Side-chain changes in a nanobody against a DUF1579 protein

The target is a DUF1579 domain-containing protein from Rhodobacterales, and the sequence used may be one domain of it.

Target sequence: MHRPLLTLLACLATGAALAQTPERPLPRDIFAHLAANTWAFPDVTGMHCDENPHSITFDTARKTSWFDWRGPMTNYLGEIDQQGVYDVLESDDGSITMFLHGEQRTTDAGEPVVWILRLIDGGEAYCWDRTDWSPPRCTHLHIRCHGPAPMS

Starting nanobody: QVQLVESGGGSVQAGGSLRLSCAASGYTYSIWLVAWFRQAPGKGDERVAVIDIPFEKTNYADSVKGRFTISQDNAKNTVYLQMNSLKPEDTALYYCASLSVEAYKKNKLNWGQGTQVTVSS

In silico complex, binder last:
């Protein structure tokens, strides 16, 4: 009796864990959360937080954002990451809609692309979506970096 | 789950061409980066080509630059590696890998079993 129930519970728990993996609560203030942390692409052989983390900052009015990398490092495309400057167009608790200064990419309709930064996993990561994508997408995943322990 | 299946490997004489395919299935909406790797006998893995799918940008290892081309077919969820002017040194197991939201949670790439390419003199 217990063996069949344990097997069923294990199968249900496996399925239930996948189906019931709880969404972590979003941070109360997405701007403060982004600015309080550094971020990096995940390296599938390790974390890139030690190599090319970036900081995200905003002006006081939260109308402009800056994405700043630690230094000139070659990325996975063989390019040197450069500061990104965006106009902040709108936001909610989990996303910020932003327009990149100098954006040259266009939608299929010929309009300049407008990006959406989305927090995922309760703010442990963010990804990019676009206002013209249907269904929504989550691309260019970045993870929250954890700094070294403070020196005492 | 994202699954990747490679195909198109085989044997070819030096100077010949092959086209490898990397077909993705499952939750493909979150795939944004696909790379081709190869592993030659007695050597570590080499990333030979990468494509950033939303930006349609590519990068190549110096060893294959000018000979290999990575591309995608948006409608088929498939990334290709066109290999021209093949050399015996290109003999390896070729496999593709992708980065997705699901892969980040496991701290692992999604990758397939690979397809063998053998280039004879």
């Amino acid at each position: 009796m217990h063996r069949p129930l344990l097997t069923l519970l294990a199968c249900l728990a496996t399925g239930a864990a996948l189906a019931q993996t709880p969404e972590r609560p979003l941070p109360r203030d997405i701007f403060a959360h982004l600015a309080a942390n550094t971020w990096a692409f995940p390296d599938v052989t390790g974390m890139h937080c030690d190599e090319n983390p970036h900081s995200i900052t905003f002006d006081t009015a939260r109308k402009t954002s800056w994405f700043d990398w630690r230094g000139p490092m070659t990325n996975y495309l063989g390019e040197i990451d450069q500061q990104g400057v965006y106009d902040v167009l709108e936001s909610d608790d989990g996303s910020i809609t932003m327009f990149l200064h100098g954006e040259q990419r266009t939608t299929d309709a010929g309009e300049p692309v407008v990006w959406i930064l989305r927090l995922i996993d309760g703010g442990e990561a963010y990804c990019w979506d676009r206002t013209d994508w249907s269904p929504p997408r989550c691309t260019h995943l970045h993870i929250r970096c954890h700094g070294p322990a403070p020196m005492s | 789950q994202v699954q990747l299946v490679e195909s198109g490997g085989g044997s070819v004489q030096a100077g010949g061409s092959l086209r490898l395919s990397c077909a993705a299935s499952g939750y493909t909406y979150s795939i944004w980066l696909v790379a081709w790797f190869r592993q030659a006998p007695g050597k570590g893995d080499e990333r030979v080509a990468v494509i950033d799918i939303p930006f349609e940008k590519t990068n190549y290892a110096d060893s294959v630059k000018g000979r290999f081309t990575i591309s995608q077919d948006n409608a088929k969820n498939t990334v290709y590696l066109q290999m021209n002017s093949l050399k015996p040194e290109d003999t390896a197991l070729y496999y593709c890998a992708s980065l997705s939201v699901e892969a980040y949670k496991k701290n692992k790439l999604n990758w397939g079993q690979g397809t063998q390419v053998t280039v004879s003199s």

The site consists mostly of loops. It takes in target residues P42 to G46, which include a short helical stretch, the Y76 to E79 loop, and much of W133 to I143, along with R105, W115 and residues around D121. Numbering is sequential along each chain and follows no antibody scheme. All structures and binding changes here are computed predictions, not experimental observations. Each step tests a mutation of the binder against the reference, the best design so far.

1. Problem: What follows from I to F at position 31, in CDR1? Solution: The mutation is expected to reduce affinity greatly. The isoleucine only grazes target R137, yet with phenylalanine the binder cannot be placed reliably. So faint a contact does not explain the loss, and the starting design remains the reference.

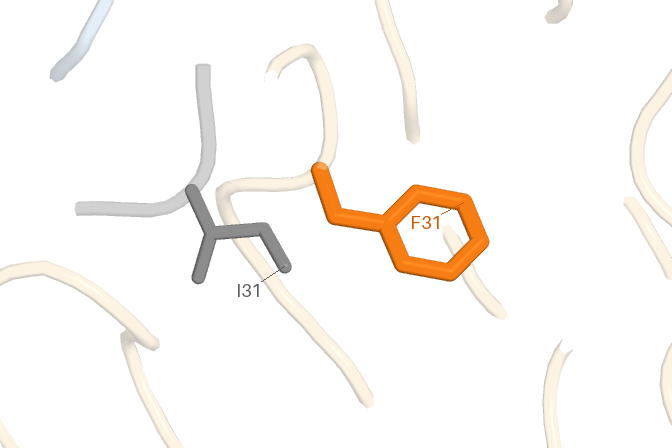
I to F at position 31, with the old side chain gray and the new one orange; target residues, blue in other close-ups, are too distant to be drawn. The close-ups each come from a single predicted structure, whose polar contacts are dashed; only those that persist from model to model count as bonds in the text.

2. Problem: How does N to F at position 59, in CDR2, fare? Solution: It comes out behind in the prediction and is dropped. The asparagine rests against target L77. Phenylalanine might seem a natural partner for a leucine, but no dependable binding arrangement emerges, perhaps because the ring is too bulky.

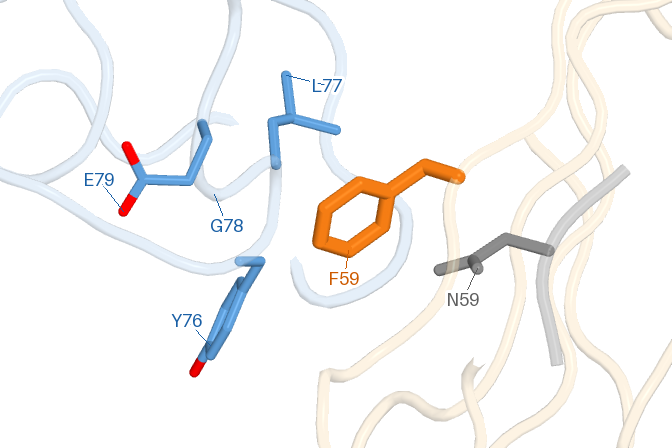
N to F at position 59, beside target Y76, L77, G78 and E79.

3. Problem: What does P to I at position 54, in CDR2, do? Solution: It is expected to enhance affinity, and I54 enters the reference. Proline touches target W133, T139 and H140, and isoleucine keeps W133 and H140. The binder shifts, bringing its F37 against target T45 while its W32 leaves target F41. A branched hydrophobic side chain may fit the two rings better, though the repositioning could also contribute.

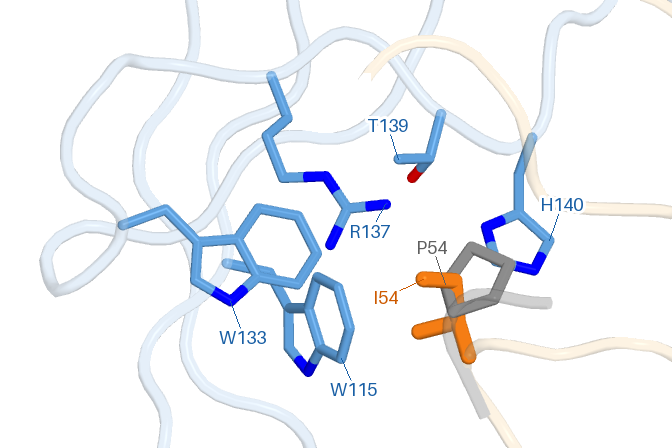
P to I at position 54, with target W115, W133, T139 and H140.

4. Problem: What about V to Y at position 101, in CDR3? Solution: The predicted effect is strongly negative, so valine stays. It lies against target I120 and C138, whereas the tyrosine variant has no trustworthy placement. This nonpolar spot probably suits a compact side chain.

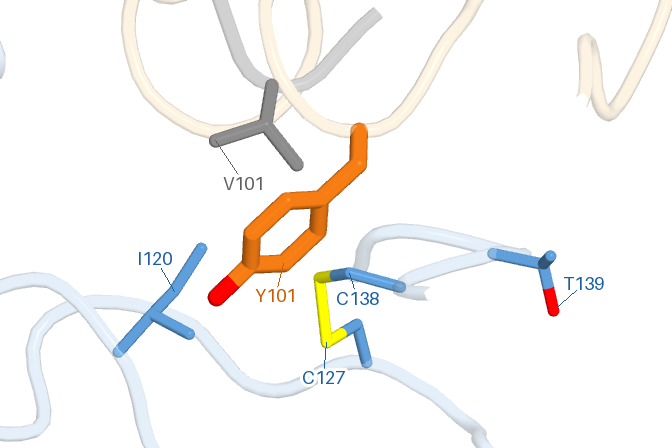
V to Y at position 101, overlaid on the reference pose near target I120, C127, C138 and T139.

5. Problem: How does the design respond to K to Y at position 57, in CDR2? Solution: It falls far behind in the prediction, and lysine is retained. The lysine forms a salt bridge with target E79, which neutral tyrosine cannot do. Lost charge or added bulk may be responsible, but the new complex is too uncertain to tell.

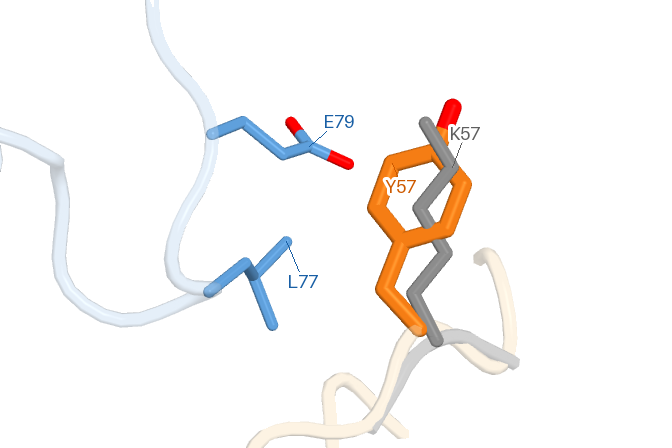
K to Y at position 57, overlaid on the reference pose near target L77 and E79.

6. Problem: What comes of F to Y at position 55, in CDR2? Solution: Predicted affinity is essentially unchanged, and the reference keeps phenylalanine. Either ring sits against target R105, W115 and H140, so the hydroxyl appears tolerated. Elsewhere, binder N59 gains contact with target Y76, and binder K57 loses its salt bridge to E79.

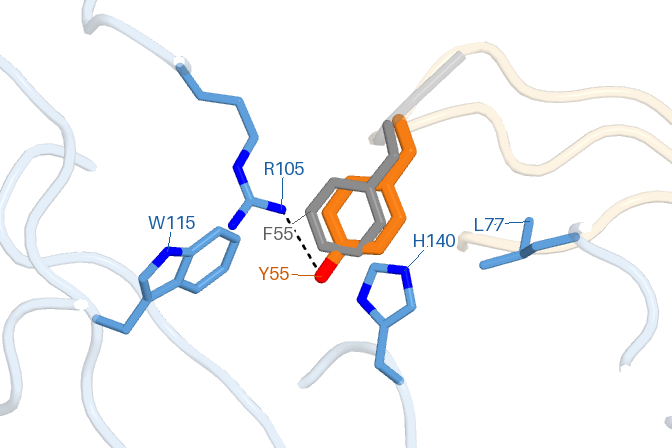
F to Y at position 55, among target L77, R105, W115 and H140.

7. Problem: What is the effect of L to Y at position 33, in CDR1? Solution: It is expected to reduce affinity sharply and is discarded. Leucine makes hydrophobic contact with target V44 and Y76. With tyrosine, no convincing complex is found, suggesting that a longer, polar-tipped ring fits poorly there.

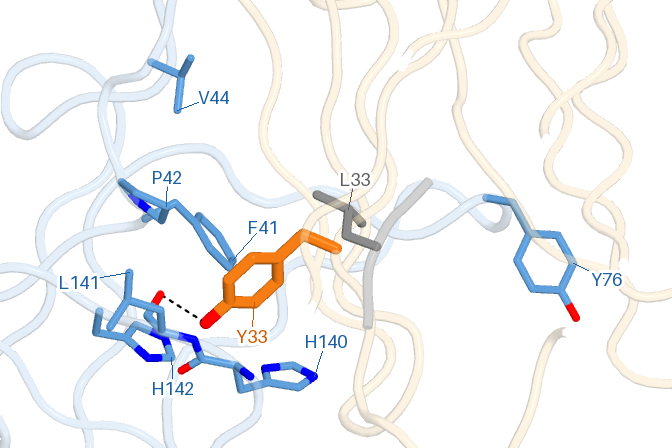
L to Y at position 33, with target F41, V44, Y76 and H140.

8. Problem: How does I to S at position 54, in CDR2, compare? Solution: The predicted effect is large and negative, so I54 remains. Small, polar serine offers little to replace the isoleucine's contact with target W133 and H140, and the binder's position becomes uncertain. Together with the proline result, this points to a need for nonpolar bulk.

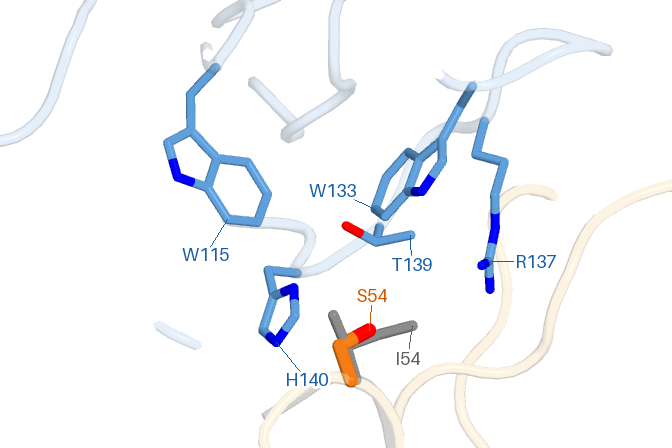
I to S at position 54, overlaid on the reference pose near target W115, W133 and H140.

9. Problem: What happens with T to W at position 58, in CDR2? Solution: It comes out ahead in the prediction, and W58 joins I54 in the reference. Both threonine and tryptophan merely brush target L77, so the contacts do not account for the gain.

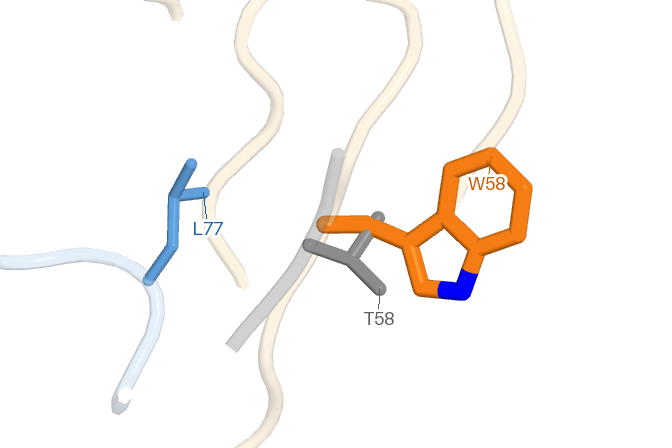
T to W at position 58, near target L77.

10. Problem: Where does Y to R at position 27, in CDR1, lead? Solution: It is expected to reduce affinity and is not kept. The tyrosine lightly touches target P136, while arginine finds no lasting partner. Binder Y29 also loses contact with target P135, so Y27 may help to position its loop.

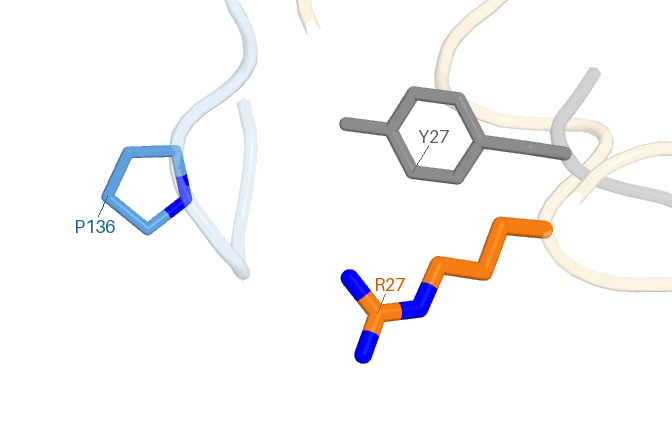
Y to R at position 27, near target P136.

11. Problem: What follows from W to L at position 32, in CDR1? Solution: The variant comes out far behind in the prediction, leaving the reference as it is. Tryptophan lies across target T139, H140 and L141. Leucine gives no reliable pose and, though hydrophobic, is probably too small to cover that stretch.

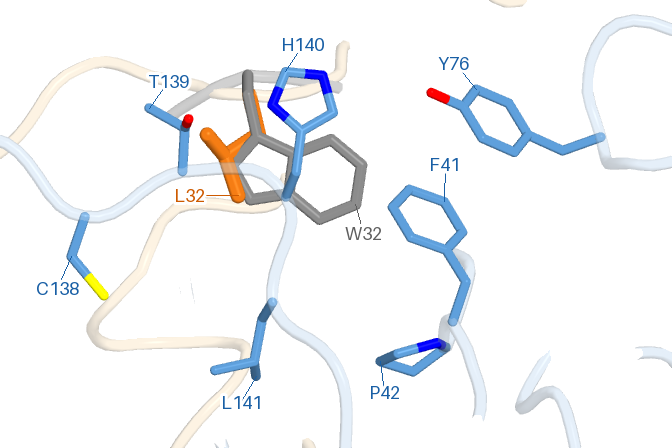
W to L at position 32, overlaid on the reference pose near target F41, T139, H140 and L141.

12. Problem: How does L to S at position 109, in CDR3, fare? Solution: The predicted effect is negative, and leucine stays. It leans on target V44, whereas serine makes no consistent contact. The binder moves, its Y29 backbone loses a hydrogen bond to target R137, and its V101 parts from target I120. The hydrophobic contact with V44 may help to steady the whole binder.

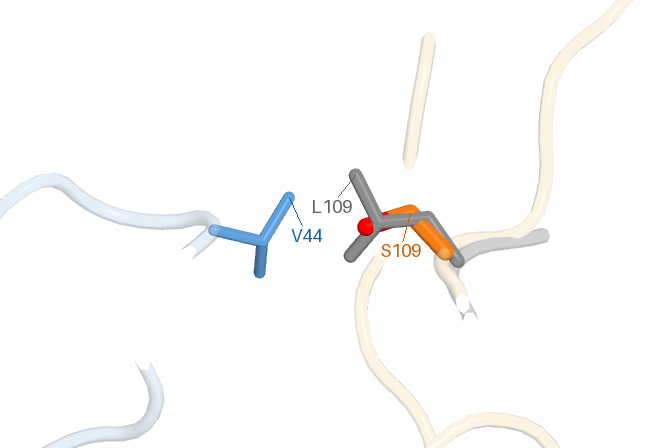
L to S at position 109, beside target V44.

13. Problem: What does W to Y at position 32, in CDR1, do? Solution: It is expected to reduce affinity greatly, so tryptophan is kept. Tyrosine retains target H140 and reaches F41 but gives up T139 and L141. As the binder shifts, its I54 meets target W115, and its F55 meets target W128 and trades packing against R105 for a backbone hydrogen bond. Binder Y29 loses its links to target P135 and R137. Since leucine also falls short, the broad indole ring seems to matter.

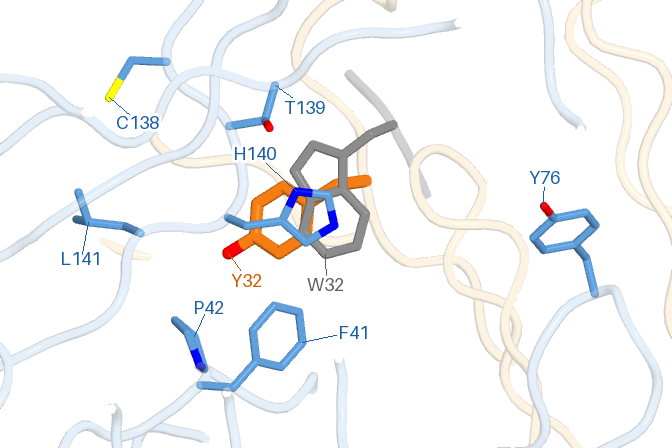
W to Y at position 32, with target F41, T139, H140 and L141.

14. Problem: What about L to A at position 109, in CDR3? Solution: It comes out behind in the prediction and is set aside. Alanine scarcely reaches target V44, which leucine contacts directly. With serine behind too, side-chain length appears to count, and being nonpolar is not enough.

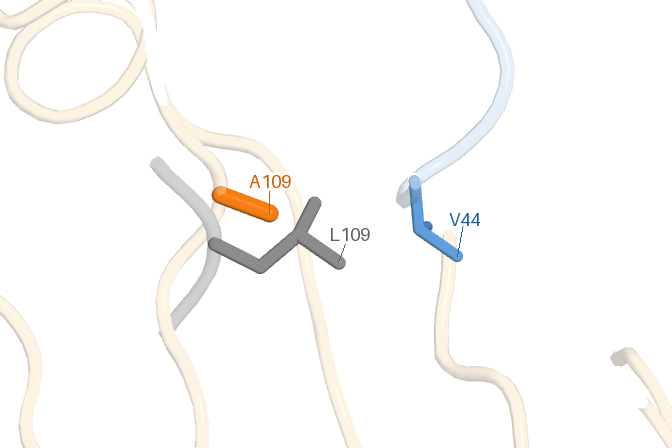
L to A at position 109, beside target V44.

15. Problem: What comes of S to D at position 30, in CDR1? Solution: The predicted effect is about neutral, and serine stays. Serine hardly meets target C138, while aspartate sits against it and hydrogen bonds to its backbone. The cost of stripping water from a charged group may cancel the benefit.

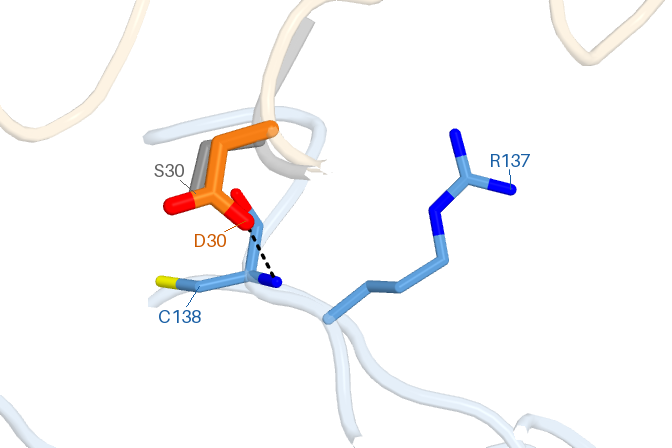
S to D at position 30, near target R137 and C138.

16. Problem: How does the design respond to L to E at position 99, in CDR3? Solution: The predicted effect is positive, and E99 is carried into the reference. Leucine touches target P42, whereas glutamate rests against V44 and hydrogen bonds to its backbone. Binder R47, in the framework, gains a hydrogen bond to the backbone of target T45, although binder V101 loses target I120. Carboxylates pair well with exposed backbone NH groups at the start of a helix, which may explain the gain.

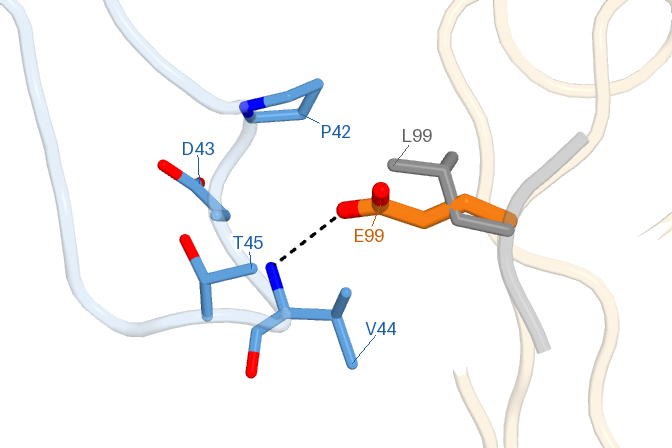
L to E at position 99, with target P42, D43, V44 and T45.

17. Problem: What does V to Y at position 101 do with W58 and E99 present? Solution: It again comes out far behind in the prediction and is dropped. Valine touches target C138, while tyrosine contacts D121, A125 and L141 and hydrogen bonds to D121. The binder shifts, its Y104 loses hold of target D121, and its E99 loses the bond to V44. Tyrosine appears to compete for the place Y104 occupies, and new contacts elsewhere with target C138, L77 and P42 do not compensate.

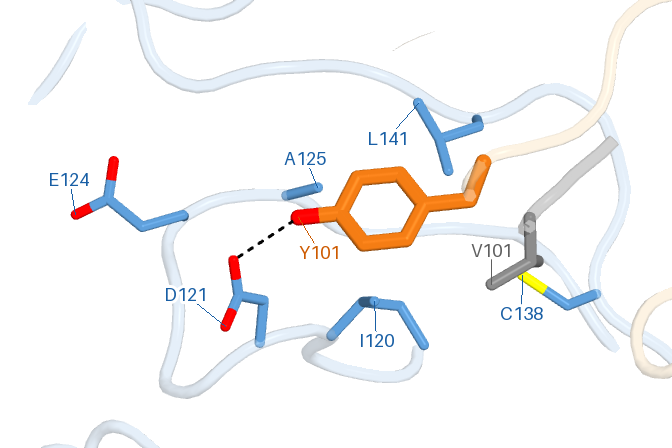
V to Y at position 101, among target D121, A125, C138 and L141.

18. Problem: What is the effect of Y to A at position 29, in CDR1? Solution: It is expected to reduce affinity greatly, so tyrosine stays. The tyrosine lies against target R137, whereas alanine holds it only through a backbone hydrogen bond. In the shifted complex, binder F37 gains target T45, but binder D52 and E99 lose their hydrogen bonds to Y76 and V44, and binder N59 leaves L77. The ring may help to set the orientation on which those contacts depend.

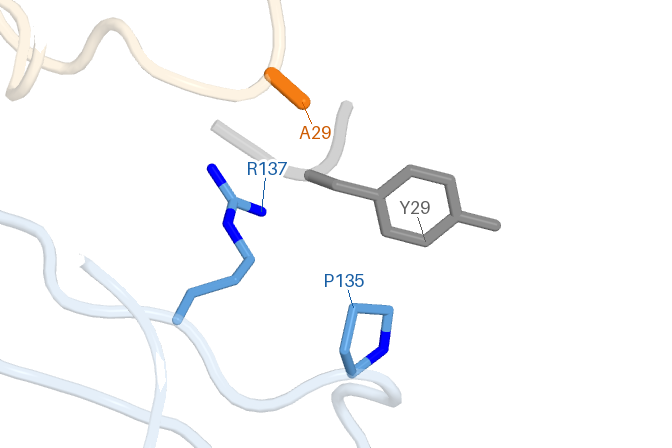
Y to A at position 29, near target P135 and R137.

The best design overall carries P to I at position 54, T to W at position 58 and L to E at position 99. It comes out far ahead of the start in the prediction, with moderate confidence in its modelled interface.

Final nanobody: QVQLVESGGGSVQAGGSLRLSCAASGYTYSIWLVAWFRQAPGKGDERVAVIDIIFEKWNYADSVKGRFTISQDNAKNTVYLQMNSLKPEDTALYYCASESVEAYKKNKLNWGQGTQVTVSS

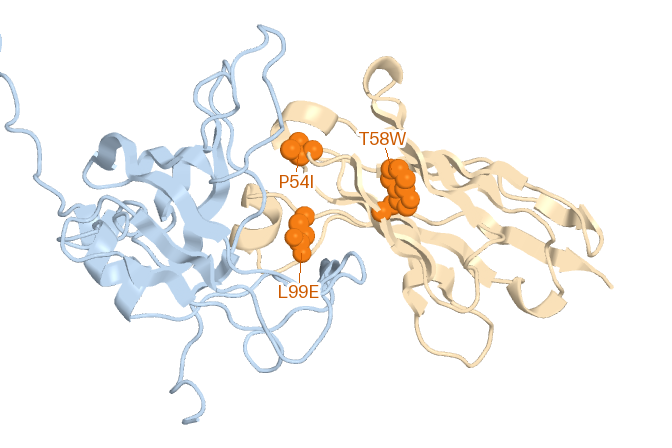
The whole final complex, with the target pale blue, the binder pale orange and the side chains that differ from the start as orange spheres.

Against this target, the predictions favor aromatic and hydrophobic cover around H140: tryptophan at binder position 32, isoleucine at 54, and phenylalanine or tyrosine at 55, with binder Y29 against target R137 nearby. Around target V44, they favor leucines at 33 and 109 and a glutamate at 99 that bonds to the backbone. Tryptophan at 58 is favored for no evident reason. Binder D52 hydrogen bonds to target Y76 and H140, and binder Y104 to target D121, though neither position is tested directly.

The predictions argue against the smaller side chains tried at binder positions 29, 32, 54 and 109, the aromatic rings tried at 31, 33, 57, 59 and 101, and arginine at 27. A new hydrogen bond is no guarantee of better predicted affinity, especially when it displaces an existing one.